Student: The surface this binder covers is mostly helical, with a few loop residues alongside, and belongs to the uncharacterized protein aq_668 from Aquifex aeolicus.

The target sequence is: MSSVKFLQNLKRINEEDLRNLMEKGETFVLYVRSERLYDKVKEIFDVDVVFPELAKSFEGIPFYWGDADELKELNVIPPSVLIFKEGKPVEFLQGIKTWAEYTRKLKESLLC

The starting design, a minibinder of 63 residues, is: SLKKKILEFVEEYKGDGISDEELKRIVERILKLFEEEFEDEEVAERKFKRVLRLLLFGPEEEQ

In silico complex, binder last:
């Protein structure tokens, strides 16, 4: 059974949703995973587990997720956590990172 | 239990971007989710240890 269910309380977005968020100049965090590659890329499980906890620690900022096959324009390697500021991607965190690294990047990107 | 030993180890972790209290809460929430999701306790413990090690120390160590 896929750990995608750990993301069930977060909003899933597709490419149209992403375009709208970018056009509106929104600030948000986006986790890009892949169900197709889930069995081959073990780090997907790790980020599936950690990402909802990260969202709870930064409640003032929207956290979304989506599948790379539905977000092809980004052309990122799953799993990746991206930070968007004012509609533009400012950080690309590919693979599993430590809690300290995630929180440092979020604070650095969103305080300015 | 082994889960309790993990929590005790985590309490000794000295704050690289997370307080002891915050880390304990995160670990307890993940433990609860794993207990609800995985029927095989041995599988749950192995996966939890992996996630916890990566969360605290990253993939730099050979796993």
């Amino acid at each position: 059974m896929s750990s995608v269910k750990f993301l069930q309380n977060l909003k899933r977005i597709n490419e149209e949703d992403l375009r709208n968020l970018m056009e509106k100049g929104e600030t948000f965090v986006l986790y890009v995973r892949s169900e197709r590659l889930y069995d081959k890329v073990k780090e997907i499980f790790d980020v599936d587990v950690v990402f909802p906890e990260l969202a709870k620690s930064f409640e003032g900022i929207p956290f979304y997720w989506g599948d790379a096959d539905e977000l092809k324009e980004l052309n990122v390697i799953p799993p990746s956590v991206l930070i968007f500021k004012e509609g533009k991607p400012v950080e690309f965190l590919q693979g599993i990172k430590t809690w300290a690294e995630y929180t440092r990047k979020l604070k650095e990107s969103l305080l300015c | 239990s082994l889960k309790k030993k993990i929590l005790e180890f985590v309490e000794e972790y000295k704050g690289d971007g997370i307080s002891d209290e915050e880390l304990k809460r995160i670990v307890e929430r993940i433990l609860k989710l794993f207990e609800e999701e995985f029927e095989d306790e041995e599988v749950a413990e192995r996966k939890f240890k992996r996630v916890l090690r990566l969360l605290l120390f990253g993939p730099e160590e050979e796993q």

How do the two fit together?

Tutor: All structures and outcomes here come from computation, not measurement. The binder's helix 2 lies across target K5, F6, F45, V49 and E53, while helix 3 meets target F45, D46, V49, V50, I96 and W99. Each round mutates the best binder so far, called the template, and is compared with it.

Student: The first round changes D to M at position 16, G to V at 17, I to T at 18 and R to H at 29. What happens?

Tutor: In the binder's loop, D16 and G17 graze the target and I18 rests on target W99. R29, in helix 2, forms a salt bridge with target E53 near the like-charged K56. Predicted affinity holds level, so the template stays. The mutated loop residues make no steady contact, while H29 hydrogen-bonds to target E53 and K56. Losses and gains may cancel.

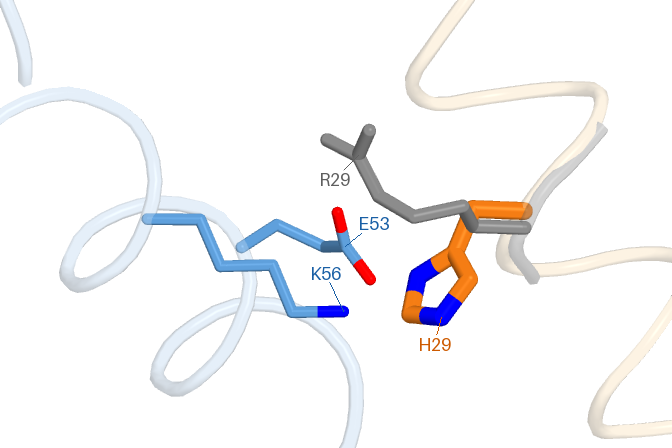
R to H at position 29 is shown beside target E53 and K56, with the old side chain gray, the new one orange and target residues blue. Each close-up shows one of several predicted models, with close polar atoms joined by dashes; a bond that most other predictions lack is treated as absent in the text.

Student: What about L to M at position 55, in helix 3?

Tutor: The leucine sits against target V50 and W99, sharing a backbone hydrogen bond with the latter. Predicted affinity rises, and M55 enters the template. The contacts are the same, so they don't explain the gain, though the longer, more flexible methionine may fit this hydrophobic patch better.

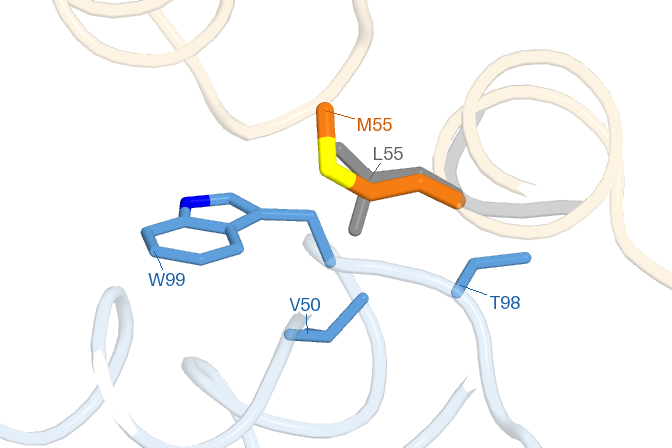
L to M at position 55 appears with target V50, T98 and W99.

Student: Binder L33, in helix 2, leans on target F6. What does L to F at position 33 do?

Tutor: It leaves predicted affinity about the same and is not kept. The ring reaches target K5 as well as F6, but binder E37 loses its contact with that F6, perhaps an even trade.

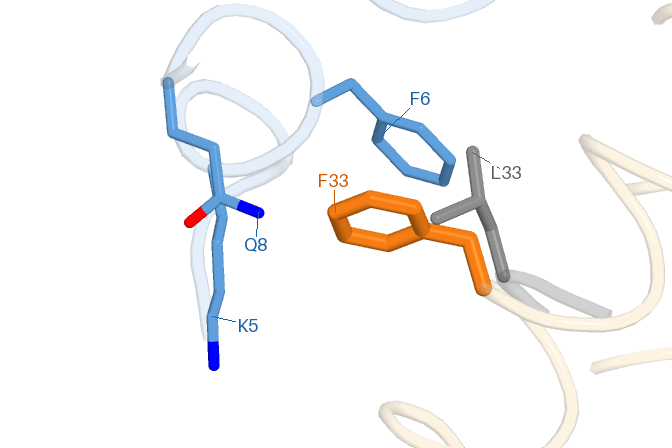
L to F at position 33 is shown with target K5, F6 and Q8.

Student: And L to N at position 56, where the helix 3 leucine only brushes target T98?

Tutor: Predicted affinity falls steeply, so the leucine stays. N56 lies against target T98, and contacts shift elsewhere without clearly explaining the loss. Asparagine is polar and a poor helix former, so it may unsettle the helix beside binder M55.

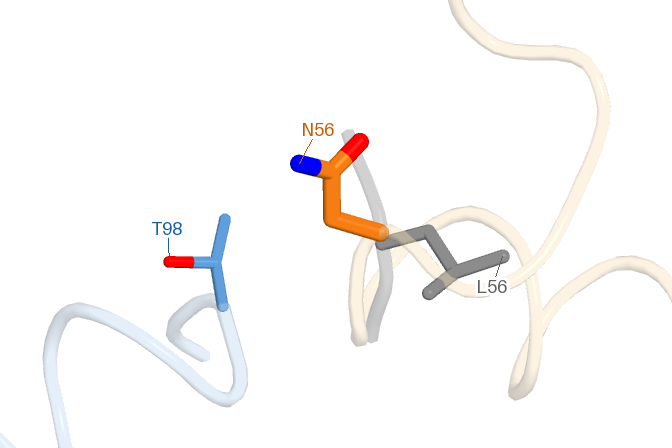
L to N at position 56 is drawn next to target T98.

Student: Binder E22, in helix 2, hydrogen-bonds to target S57. How does E to L at position 22 fare?

Tutor: There is little change in predicted affinity, and none to the template. Leucine gives up the bond and only skims target S57 and W99, suggesting that this bond contributes little.

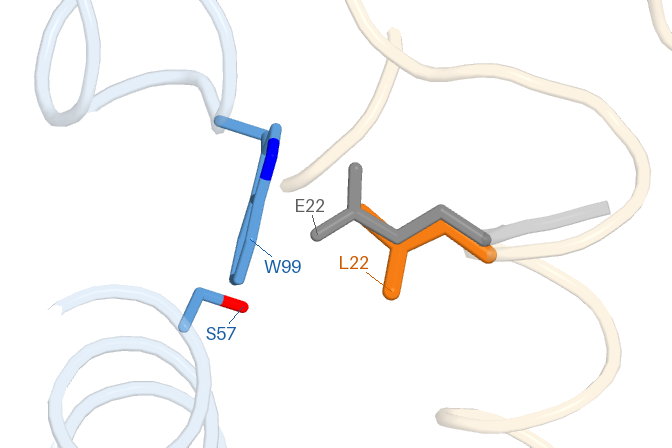
E to L at position 22 appears with target S57 and W99.

Student: Next come L to G at position 33 and L to R at 54. What do they replace?

Tutor: Binder L33 touches target F6, and L54, in helix 3, touches target D46 and I96. Predicted affinity falls, and the pair is dropped. G33 hardly reaches target F6, while R54 keeps both neighbors and adds a salt bridge to D46. Neither mutation is isolated, but a new salt bridge clearly doesn't guarantee a gain.

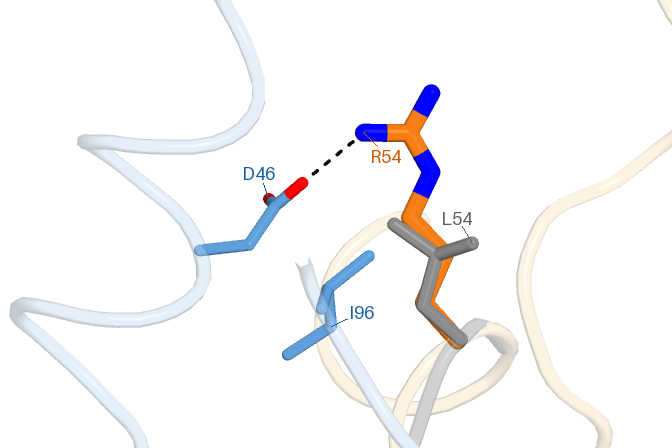
L to R at position 54 is shown with target D46 and I96.

Student: In helix 2, binder I26 meets target E53 and W99, and I30 meets target V49 and E53. What follows from I to H at position 26 with I to L at 30?

Tutor: Predicted affinity is essentially unchanged, so the template stands. Both positions keep their partners, and H26 adds hydrogen bonds to target E53 and S57. Those bonds may only repay the cost of taking polar groups out of water.

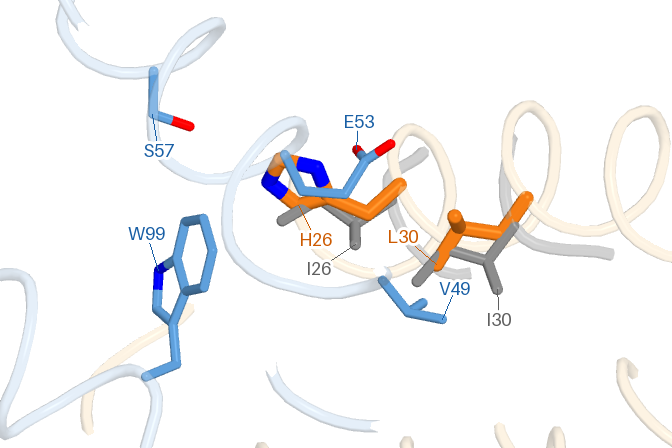
I to H at position 26 and I to L at 30 appear with target V49, E53, S57 and W99.

Student: Suppose I to H at position 26 comes with D to I at 16 instead?

Tutor: Binder I26 again starts against target E53 and W99, and D16 grazes target A100. This time predicted affinity falls, and neither is kept. H26 makes the same hydrogen bonds, but I16 has no steady contact, binder I18 leaves target W99, and binder V51 loses some packing. The loop change may be responsible, though the two rounds also differ at position 30.

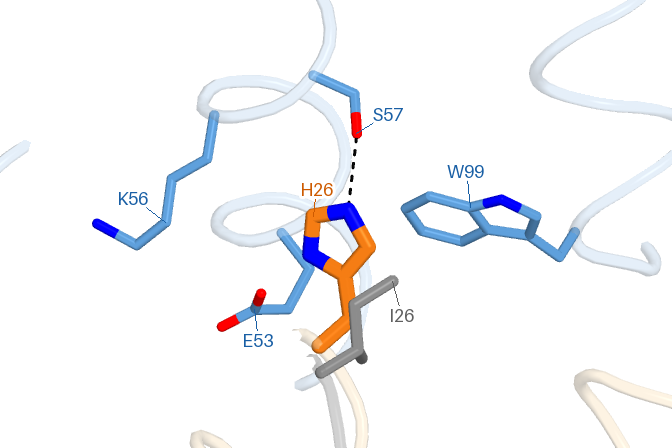
I to H at position 26 is drawn with target E53, K56, S57 and W99.

Student: In the template, E37 of helix 2 rests on target F6. What about E to I at position 37?

Tutor: Predicted affinity hardly moves, and the glutamate remains. I37 touches target K5 and F6, while binder E36 forms a salt bridge with that lysine, so a neighboring acid may compensate.

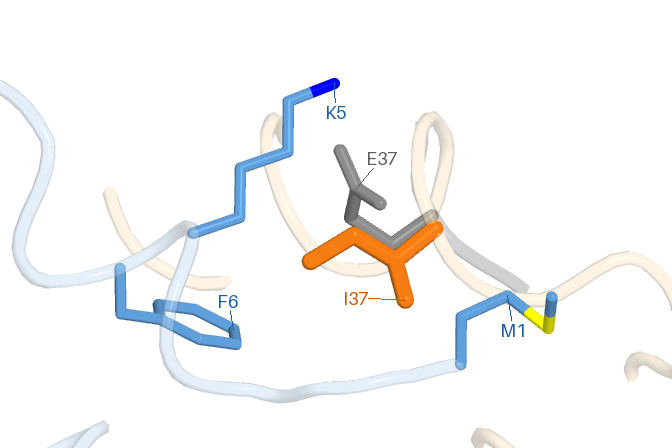
E to I at position 37 is shown with target M1, K5 and F6.

Student: And I to M at position 30 alone, replacing the isoleucine against target V49 and E53?

Tutor: The design matches the template in predicted affinity, near enough, and doesn't replace it. Methionine meets the same residues. This position seems to tolerate several hydrophobic shapes.

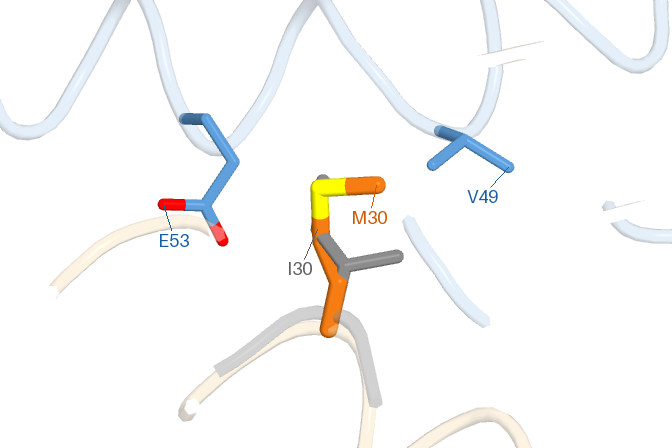
I to M at position 30 appears beside target V49 and E53.

Student: What happens with F to E at position 34 and F to W at 38, both in helix 2?

Tutor: Binder F34 nestles among target F6, F45 and V49, and F38 also touches that F45. Predicted affinity falls sharply, so both phenylalanines stay. E34 only brushes target K5, while W38 spreads over the target's N-terminal residues and F45, hydrogen-bonding to the M1 backbone. Trading a ring for a charge at a hydrophobic patch is the likely cost, although the bulkier tryptophan could contribute.

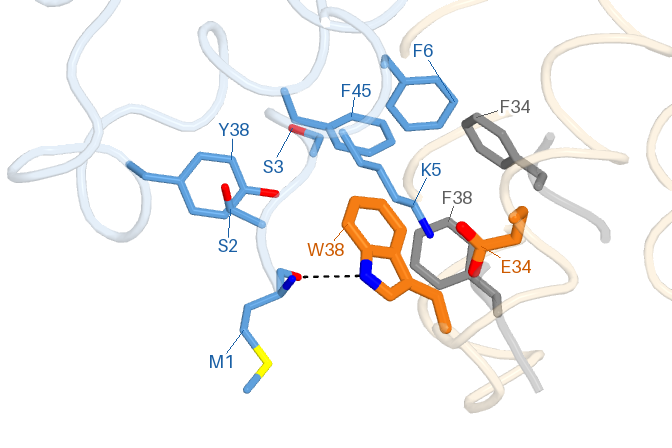
F to E at position 34 and F to W at 38 are shown with target residues including M1, K5, F6 and F45.

Student: Binder R50, in helix 3, forms a salt bridge with target D46. Does R to K at position 50 matter?

Tutor: Predicted affinity stays level, and the template keeps arginine. Lysine makes the same bridge, so either positive side chain appears to serve.

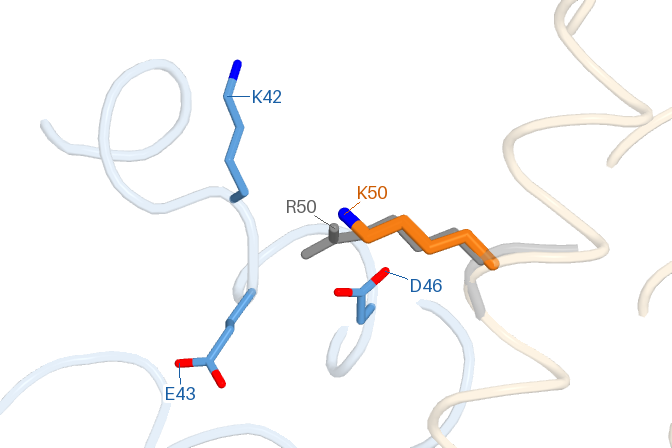
R to K at position 50 is drawn with target K42, E43 and D46.

Student: How about L to Y at position 54, where leucine touches target D46 and I96?

Tutor: No real change in predicted affinity results, so it isn't adopted. Tyrosine keeps both contacts, suggesting there is room for a ring. Binder P59 gains target I96 while binder M55 loses target V50, which may balance out.

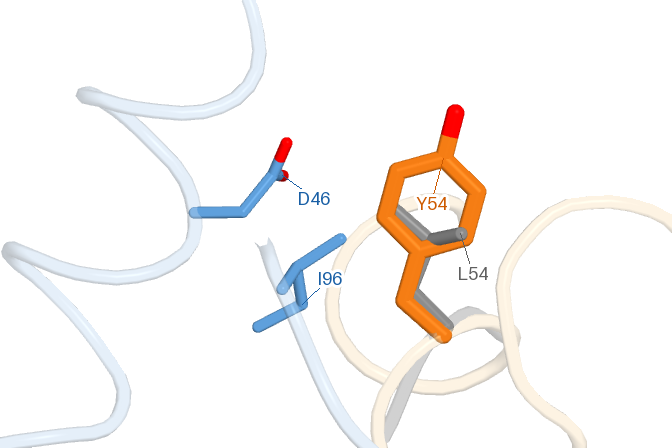
L to Y at position 54 appears with target D46 and I96.

Student: The next round combines E to D at position 37, K to L at 47, L to N at 54 and G to A at 58. How does it go?

Tutor: In that order, the old residues touch target F6, F45, the D46 and I96 pair, and, faintly, T98. Predicted affinity falls, and the set is discarded. D37 forms a salt bridge with target K5, N54 hydrogen-bonds to target D46 while still touching I96, and L47 and A58 keep the old contacts. A small polar residue at 54 may cover target I96 less well, but the mutations can't be separated.

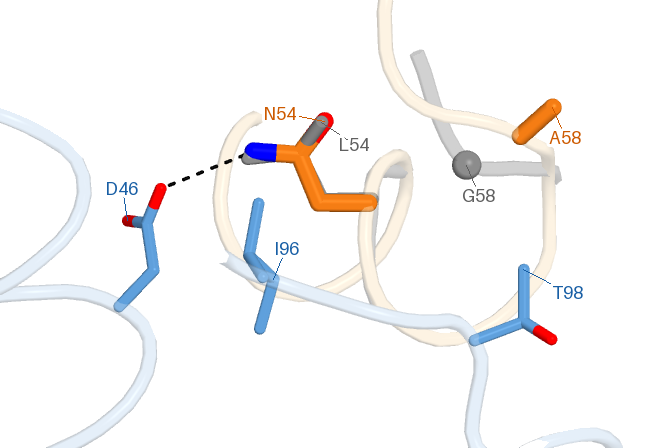
L to N at position 54 and G to A at 58 are shown with target D46, I96 and T98.

Student: What of V to N at position 51 with M to F at 55?

Tutor: Binder V51, in helix 3, sits against target F45, D46 and V49, and M55 against target V50 and W99. There is a large fall in predicted affinity, and the template is retained. The binder can't be placed reliably, so its new contacts are unknown. A polar group on the hydrophobic surface, a rigid ring crowding target W99, or both could be the cause.

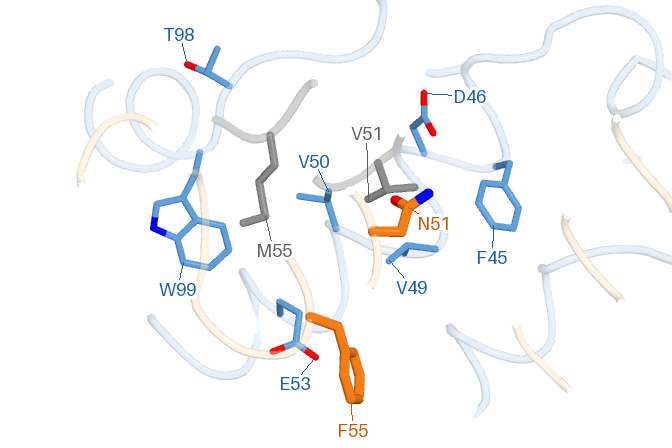
V to N at position 51 and M to F at 55 appear with target residues including F45, V49, V50 and W99.

Student: Now take L to I at position 31, L to Y at 54, M to L at 55 and F to E at 57. What changes?

Tutor: Binder L31 has no steady target contact, L54 meets target D46 and I96, M55 meets target V50 and W99, and F57 skims target T98. Predicted affinity falls, so none carries forward. The new residues have much the same contacts. Since Y54 alone is neutral and methionine beats leucine at 55, that reversal probably contributes.

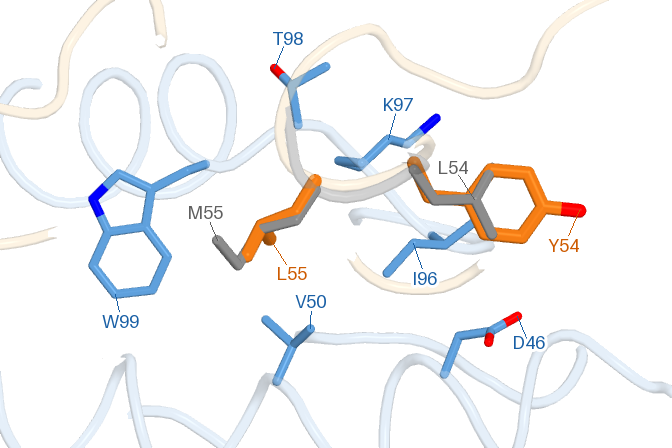
M to L at position 55 and L to Y at 54 are drawn with target residues including D46, V50, I96 and W99.

Student: And D to A at position 20, in helix 2, with E to G at 39, in a loop?

Tutor: Neither old residue steadily touches the target. Predicted affinity rises, and both mutations join the template. The new residues make no steady contact either, so the interface offers no explanation. Alanine might favor the helix, glycine might ease the turn, or shedding negative charge might help.

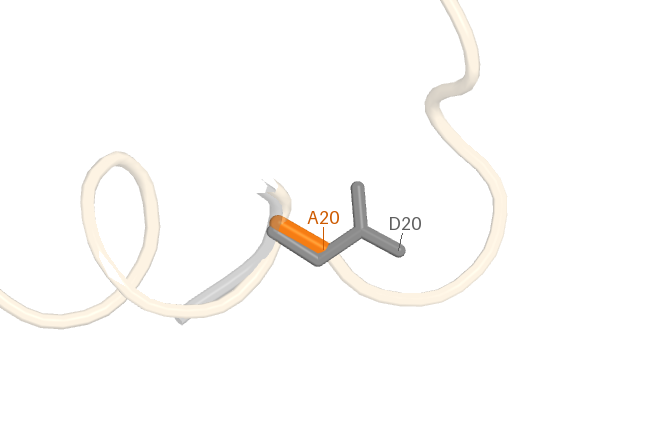
D to A at position 20 is shown with no target residue near enough to draw.

Student: What about I to M at position 30, L to G at 33, F to L at 48 and F to H at 57?

Tutor: Binder I30 touches target V49 and E53, and L33 touches target F6. In helix 3, F48 has no steady contact and F57 grazes target T98. Predicted affinity rises, making this the template. M30 now lies against target V49 and V50, G33 barely reaches target F6, and L48 and H57 remain as detached as their predecessors. The more hydrophobic setting of M30 may help, but that mutation alone is neutral in the earlier template, so the credit belongs to the combination.

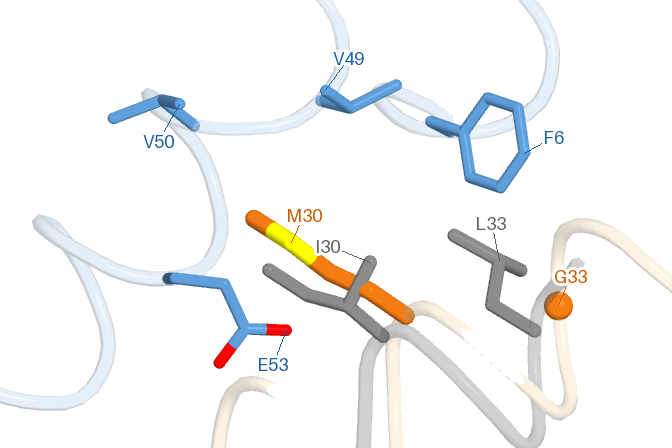
I to M at position 30 and L to G at 33 appear with target F6, V49, V50 and E53.

Student: Which design is best overall?

Tutor: That latest template, carrying A20, M30, G33, G39, L48, M55 and H57. Its predicted affinity is far above the starting design's, and its interface is modelled with confidence.

Its sequence is: SLKKKILEFVEEYKGDGISAEELKRIVERMLKGFEEEFGDEEVAERKLKRVLRLMLHGPEEEQ

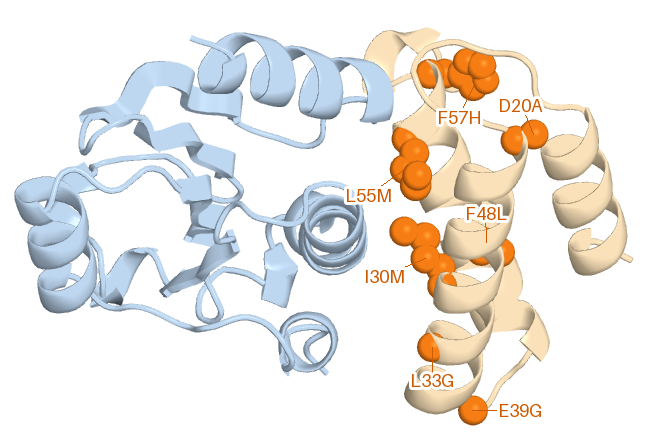
The whole final complex has the target in pale blue and the binder in pale orange, with side chains that differ from the start as orange spheres.

Student: So what does this target want from a binder?

Tutor: The predictions favor hydrophobic cover over target F6, F45, V49, V50, I96 and W99. The binder supplies it through phenylalanines at 34 and 38, valine at 51, isoleucines at 18 and 26, a nonpolar chain at 30, and leucine or tyrosine at 54. Position 55 prefers methionine to leucine, the only gain traced to a single mutation.

Around that patch, binder R29, E37 and R50 pair with target E53, K5 and D46, although each position accepts a substitute and extra polar contacts bring no clear benefit. The predictions argue for keeping leucine at 56 over asparagine, despite its slight contact. They also warn against polar residues at 34 or 51 combined with bigger side chains at 38 or 55. Positions away from the interface deserve attention too, since changing them can raise predicted affinity without adding a contact.